# Fitting a minibinder to a DUF1840 protein

This site asks a binder to satisfy the backbone hydrogen bonds of an exposed strand while covering nonpolar side chains that lie among charged ones. The target is a DUF1840 domain-containing protein from Betaproteobacteria, and the binder is a 63-residue miniprotein. Every structure and change in binding described here is a model's prediction, with no measurement behind it.

Target sequence: MLVKFNSSTSGQIMMLSPVARQLLEILQKDCTARGVITTEQLPEAIARLRRAVADGRASPAEAVAAQTTSPARSDDSNDDQKVDGPPIGLAQRAFPLIELLEWTRKEDGFVLWEAAKDF

Starting binder: DNFYADERFWERLVKIALRRVAKRRGIKLDIDNYENYDPTVMVDKDGKIHVWVFGGLLPVIIN

Predicted complex (target, then binder):
């Protein structure tokens, strides 16, 4: 399901609802079909997203241990399956929204989101 | 709320970006299951379209 974030000043982003849910939960927002990140909320919203990204980057050890640089392991029957979909971390998911929020904050705007239904 | 038109437009842009990444990297991507790559479409204030695949790891500008 598509979720749209519309900045009053700086553009829009569109992402899938599982990603949007993760980000809105960090912002302590309900995943309603419509909502707002007000101008007054932007500094805290940006800080929450950046903190969550920093915390996630500080503990990637389990993901790294499971997926160390993708050299083929010799014990298994290997094939050429080169996984080109890297592990998708919180930093990669949050980055477009953080940029939209920062651009919007610089112009004293606000961000609305819309979806077809609650998610 | 015309989300069906937006989804079709969004889907077209994502598939274009995935084909470009697949060609540039010399890899096979499952274009029909593009949702597995966490695509994000951004339209900036100048109207330029940025498509992020793999959670924004490989941005692709269209236009």
């Amino acid at each position: 399901m598509l979720v749209k974030f519309n900045s009053s000043t700086s553009g829009q982003i569109m992402m899938l609802s599982p990603v949007a849910r993760q980000l809105l939960e960090i912002l302590q927002k309900d995943c309603t079909a419509r909502g707002v990140i007000t101008t007054e909320q932007l500094p805290e919203a940006i800080a929450r997203l950046r903190r969550a990204v920093a915390d996630g980057r500080a503990s990637p050890a389990e993901a790294v241990a499971a997926q160390t640089t993708s050299p083929a392991r010799s014990d298994d029957s290997n094939d050429d399956q080169k996984v080109d979909g890297p592990p998708i971390g919180l930093a990669q998911r949050a980055f477009p929204l953080i940029e939209l929020l920062e651009w919007t904050r610089k112009e004293d705007g606000f961000v609305l989101w819309e979806a077809a239904k609650d998610f | 709320d015309n989300f069906y038109a937006d989804e079709r437009f969004w889907e077209r842009l994502v598939k274009i970006a995935l084909r470009r990444v697949a060609k540039r990297r010399g890899i096979k991507l499952d274009i029909d299951n593009y949702e597995n790559y966490d695509p994000t479409v951004m339209v900036d204030k100048d109207g330029k379209i940025h498509v992020w695949v793999f959670g924004g790891l490989l941005p692709v500008i269209i236009n």

At the start, V41 and V43 in the binder's first strand pair with the backbone of target M14 and Q12. The binder's first helix lies against target L2, K4, M14 and L16, and its second strand meets target F95 and P96. Swaps always name binder residues, and each candidate is built on the running best.

## 1. I27N

Binder I27 sits in a loop, with no lasting hold on the target. Computed against the running best, here the starting design, I27N is flat for binding. The asparagine finds no steady partner either, which probably explains why trading hydrocarbon for an amide matters so little.

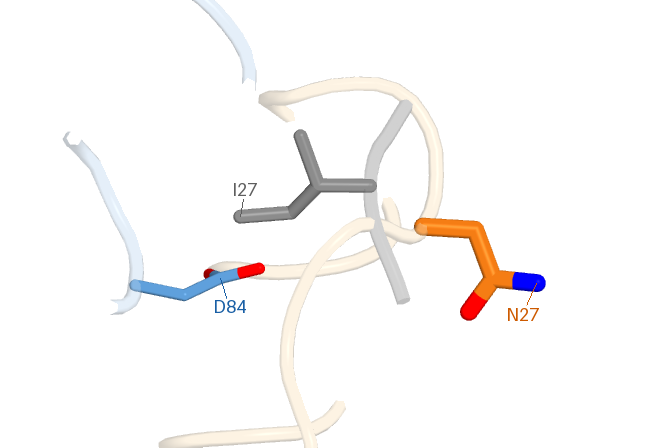
I27N near target D84, with the old side chain gray, the new one orange and the target blue. Throughout, dashed lines are the polar contacts of just the one model drawn; the text goes by what most predictions agree on, which may be fewer bonds.

## 2. E7A

E7A shortens a glutamate in the binder's first helix that rests on target L2. On assessment, the binder is predicted to perform like the running best. Alanine only grazes that leucine, suggesting that neither the glutamate's charge nor its packing contributes much.

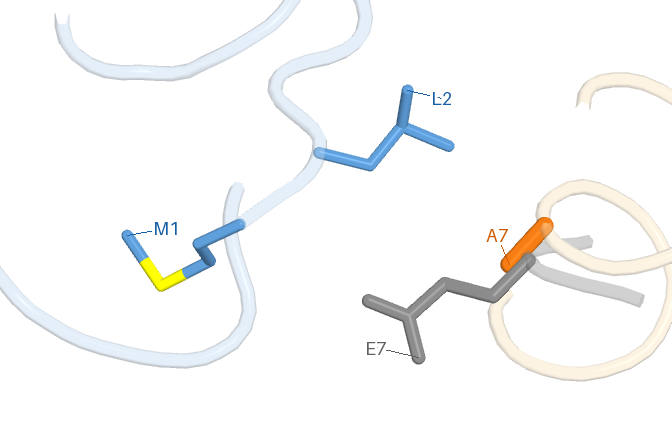
E7A beside target M1 and L2.

## 3. E7H

E7H puts an imidazole ring where the glutamate meets target L2. With this swap, predicted affinity stays where it was. Histidine hardly reaches the leucine. Elsewhere, binder F9 meets target M14 and binder Y37 meets target V83, without a net benefit.

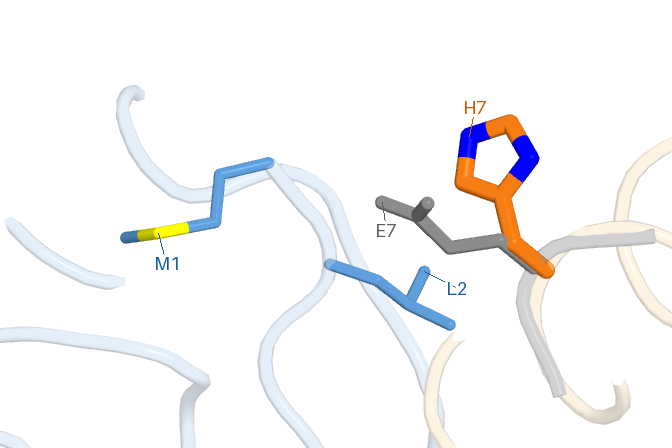
E7H beside target M1 and L2.

## 4. E35D+F54M

Both swaps fall in binder loops, where E35 lies against target L16 and F54 against target P86. The pair has no predicted effect on binding. The shorter aspartate keeps the leucine contact, while methionine leaves the proline and just brushes target I88. The phenylalanine ring therefore appears dispensable, at least in this combination.

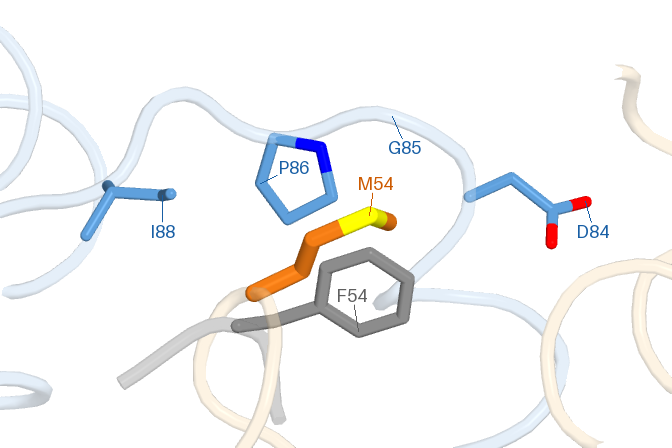
F54M with target D84, G85, P86 and I88.

## 5. I27K

I27K adds a positive charge at a loop position where isoleucine has no steady target partner. Against the running best, the computed result is flat for binding. Lysine could in principle pair with an acidic side chain, but it settles on no target residue.

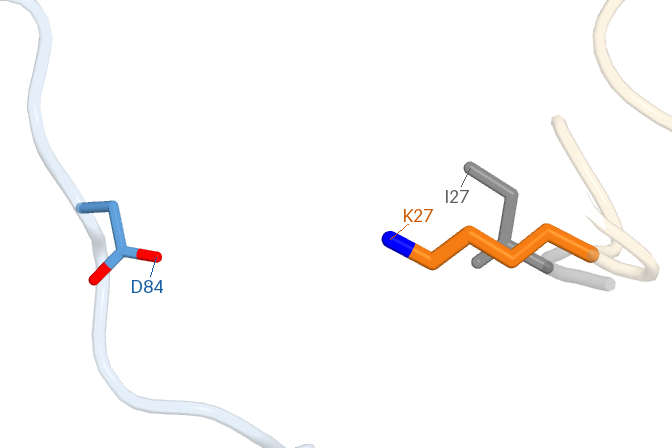
I27K near target D84.

## 6. V43Q

V43, in the binder's first strand, pairs with the backbone of target Q12 and also packs against that residue. With V43Q assessed, the modelled binder matches the running best. The backbone bond survives, another hydrogen bond to target Q12 replaces the packing, and binder E7 loses target L2. Strand pairing uses main-chain atoms, which may explain the tolerance.

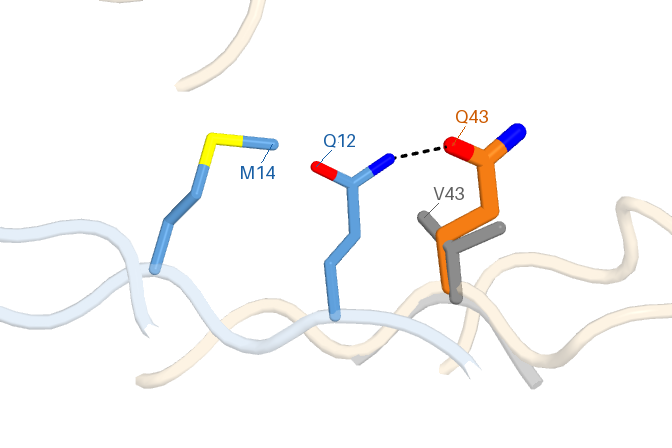
V43Q with target Q12 and M14.

## 7. L57V

L57V trims a binder loop residue that leans on target P86. Expected affinity for the target holds steady. Valine does not maintain the contact, so this patch of nonpolar packing seems to be worth little.

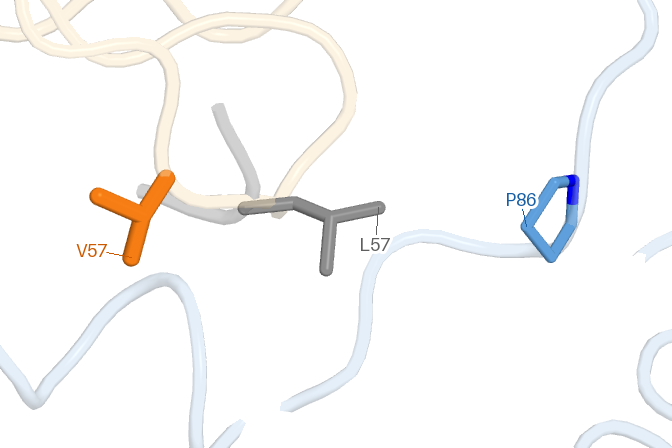
L57V near target P86.

## 8. F3K

F3, in the binder's first helix, lays its ring against target K4, E114 and A115. For F3K, the prediction is no effect on binding. Lysine makes no lasting contact, and binder W10 loses its hydrogen bond to the backbone of target M14. Binder Y4 now packs against target Q12 and M14, which may compensate.

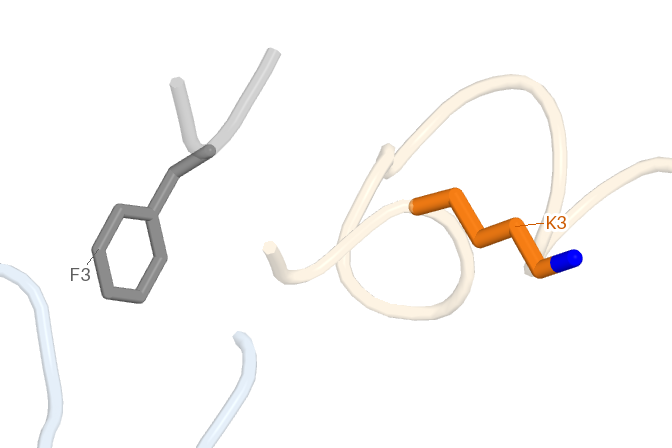
F3K, with the old binder laid onto the new pose and no target residue close enough to draw.

## 9. F3Y

F3Y adds a hydroxyl to the ring that covers target K4, E114 and A115. Computed against the running best, it comes out flat. Tyrosine rests on target A116 instead, and binder K45 loses target S10. The exact seat of the ring appears unimportant.

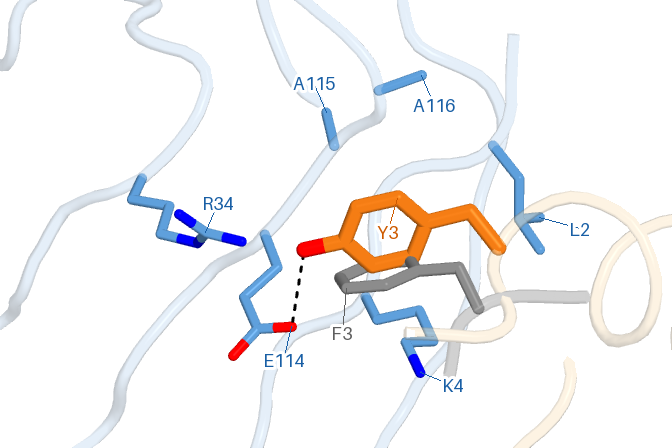
F3Y among target L2, K4, R34, E114, A115 and A116.

## 10. E7L+I27F

This candidate replaces helix residue E7, which touches target L2, and loop residue I27, which has no regular target partner. The binder is predicted to perform like the running best. Leucine only skims target L2, while phenylalanine reaches target D84 and G85, and binder F54 gains target I88. An aspartate and a glycine offer a ring little nonpolar surface, perhaps too little to matter.

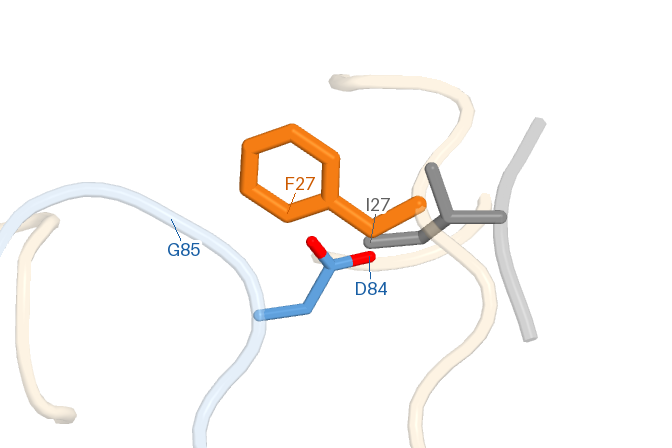
I27F with target D84 and G85.

## 11. F3L

F3L exchanges the ring lying on target K4, E114 and A115 for a branched aliphatic group. Predicted affinity stays where it was. Leucine covers target E114, A115 and A116, and binder F9 picks up target M14. Aromatic character does not seem necessary at this position.

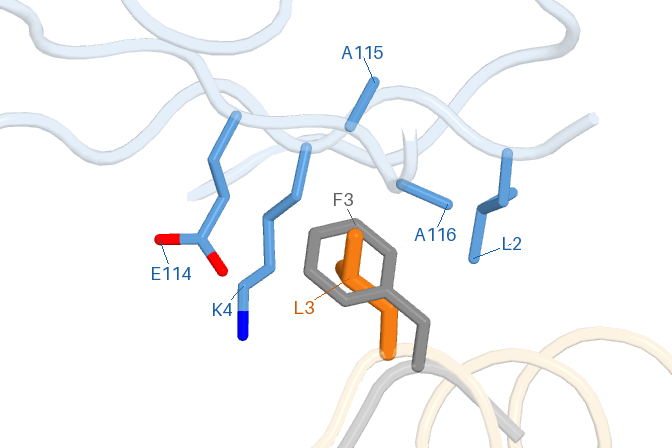
F3L among target L2, K4, E114, A115 and A116.

## 12. F3N+E35R

F3N removes the ring from target K4, E114 and A115, while E35R reverses a loop charge beside target L16. Together they have no computed effect on binding. Asparagine meets target A116, arginine keeps target L16, and binder F9 gains target M14. Glutamate, aspartate and arginine all reach that leucine, suggesting a contact indifferent to the sign of the charge.

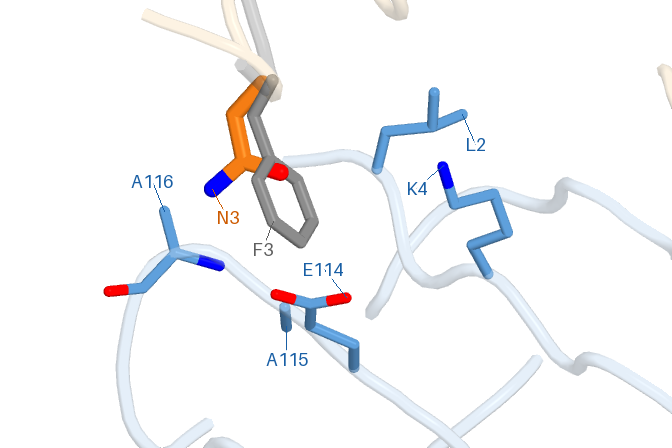
F3N among target L2, K4, E114, A115 and A116.

## 13. D44P

D44, in the binder's first strand, lightly brushes target S10, G11 and W103. Computed D44P is flat for binding, and the starting design remains the running best. Proline still grazes target S10 and G11, and binder F9 meets target M14. Proline lacks a backbone hydrogen-bond donor, but may be tolerated because it lies just past the residues that pair with the target.

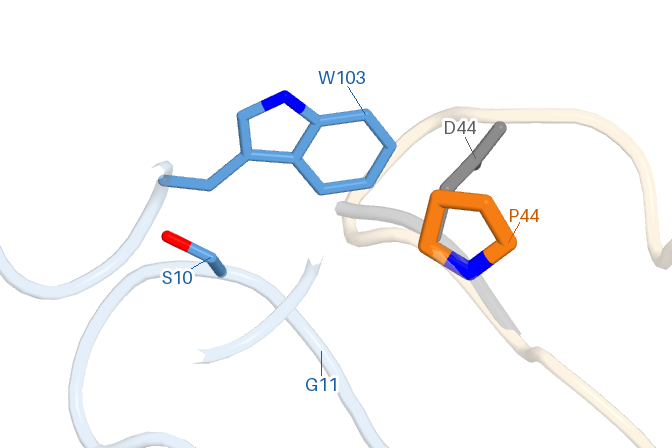
D44P with target S10, G11 and W103.

## 14. W52F+F54K

W52, in the binder's second strand, sits on F95 and P96 of a target helix, and binder F54 rests on target P86. Assessed with both swaps, the binder is predicted to outperform the running best, and both are carried forward.

F52 keeps the tryptophan's partners, while K54 lies along target I88. Elsewhere, binder F9, M42 and D44 gain packing on target M14, P96 and W103, respectively. A smaller ring may let the binder's strands settle more closely against the target, but neither swap is tested alone, so the credit belongs to the pair.

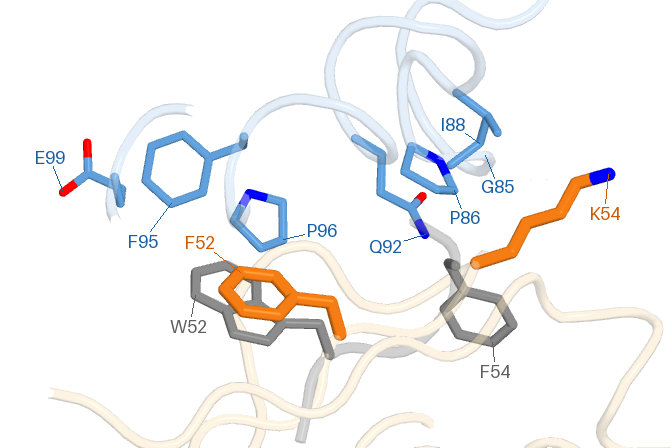
W52F+F54K with target P86, I88, Q92, F95, P96 and their neighbors.

## 15. W10F

W10, in the binder's first helix, packs against target L2, M14 and L16 and hydrogen-bonds to the backbone of target M14. With W10F, predicted affinity rises sharply, and this candidate becomes the running best.

Phenylalanine cannot make the hydrogen bond, yet it keeps the packing partners and adds target M15. Binder F3 and D6 gain packing on target K4, while binder V43 loses its packing on target Q12. The likely reason is shape: a compact ring may fit this nonpolar surface well enough to outweigh the lost bond.

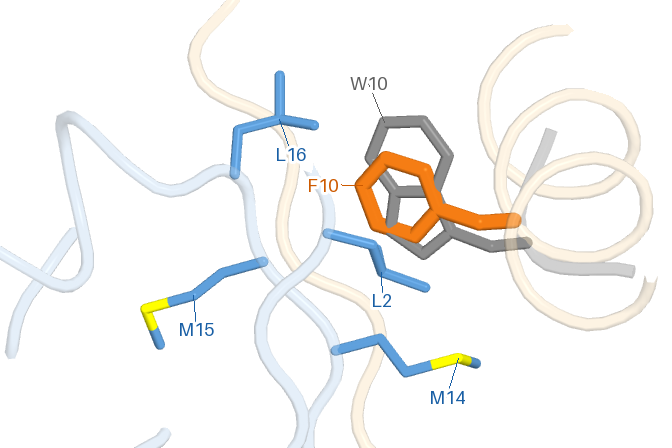
W10F with target L2, M14, M15 and L16.

## 16. D38S+G55Q

In the binder's loops, D38 touches target V19 and forms a salt bridge with target R93, while G55 just reaches target Q92. The pair of swaps is predicted to be unfavorable for binding and is dropped.

Serine only grazes the aspartate's former partners, and glutamine finds no steady contact. The missing salt bridge is a plausible cause, although replacing a flexible glycine could also strain its loop.

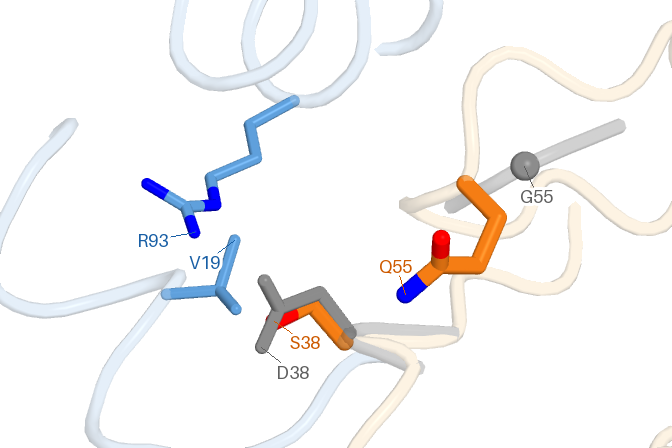
D38S+G55Q with target V19 and R93.

## 17. D38G+F52Y

D38G removes the side chain that meets target V19 and R93, and F52Y adds a hydroxyl to the ring on target F95 and P96. Computed against the running best, the result is negative for binding, and neither swap is kept.

Glycine merely brushes target I88, and tyrosine retains only target P96, which binder M42 loses. Binder K45 and K54 gain target S10 and I88, respectively. This candidate and the previous one both lose the salt bridge, which points to the aspartate, though each carries a second swap that could be responsible.

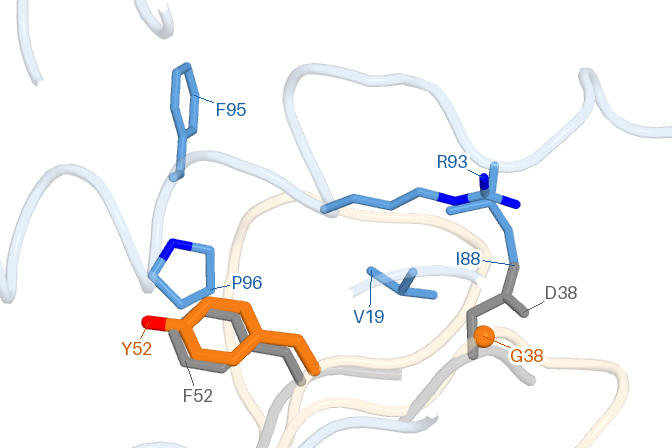
D38G+F52Y with target V19, I88, R93, F95 and P96.

## 18. D1S

In the starting design, the binder's N-terminal D1 forms a salt bridge with target R34 and lies near the like charge of target E114, but in the running best it has no steady contact. Assessed with D1S, the binder is predicted to outperform the running best, and the swap is carried forward.

Serine makes only glancing contact with target K4 and E114. Removing a negative charge near the glutamate might ease repulsion, but the contacts do not clearly explain the gain.

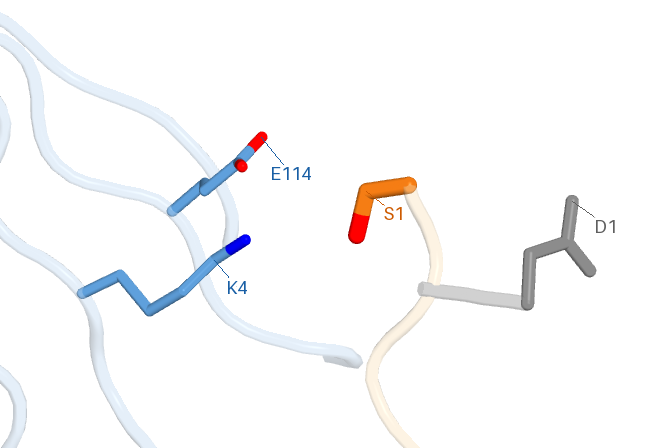
D1S near target K4 and E114, with the old binder laid onto the new pose.

## 19. E7L

E7L now comes alone, replacing the helix glutamate that still rests on target L2. Predicted affinity stays where it was, and the running best is unchanged. Like alanine and histidine, leucine scarcely touches that residue, so its extra hydrocarbon apparently goes unused.

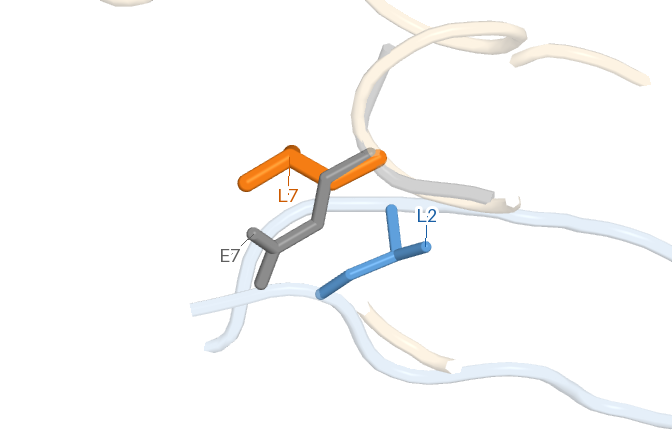
E7L beside target L2.

## What this target wants

The best design overall carries D1S+W10F+W52F+F54K. It is predicted to bind far better than the start, and its interface is modelled with confidence.

Final binder: SNFYADERFFERLVKIALRRVAKRRGIKLDIDNYENYDPTVMVDKDGKIHVFVKGGLLPVIIN

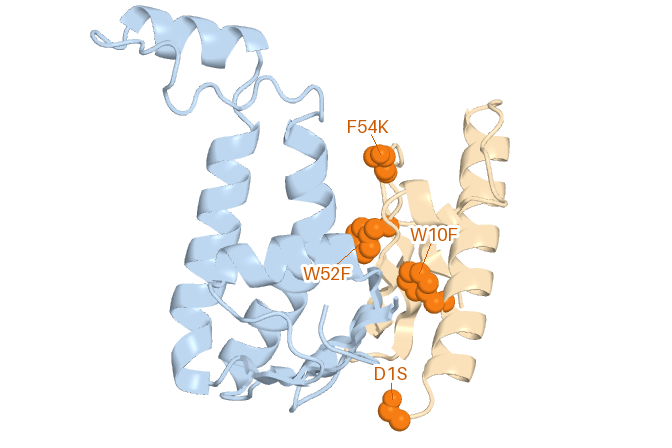
The final complex, with the target pale blue, the binder pale orange and side chains that differ from the start as orange spheres.

The predictions favor a paired strand flanked by compact nonpolar side chains. Binder V41 and V43 hold the backbone of target M14 and Q12, while binder T40 and M42 cover target I13, M15 and P96. The clearest preference is for phenylalanine over tryptophan at binder position 10, against target L2, M14, M15 and L16. Phenylalanine at binder position 52, on target F95 and P96, is favored together with lysine at 54. That lysine ends up near the like charge of target R93, and its own value is uncertain.

Among polar residues, the predictions favor serine over aspartate at binder position 1 and support keeping aspartate at 38 to pair with target R93. The combinations to avoid are D38S+G55Q and D38G+F52Y, both of which break that bridge. Binder positions 3, 7, 27, 35, 43, 44 and 57 accept the swaps tried without predicted gain or loss, so a new contact there is not in itself a sign of a better design.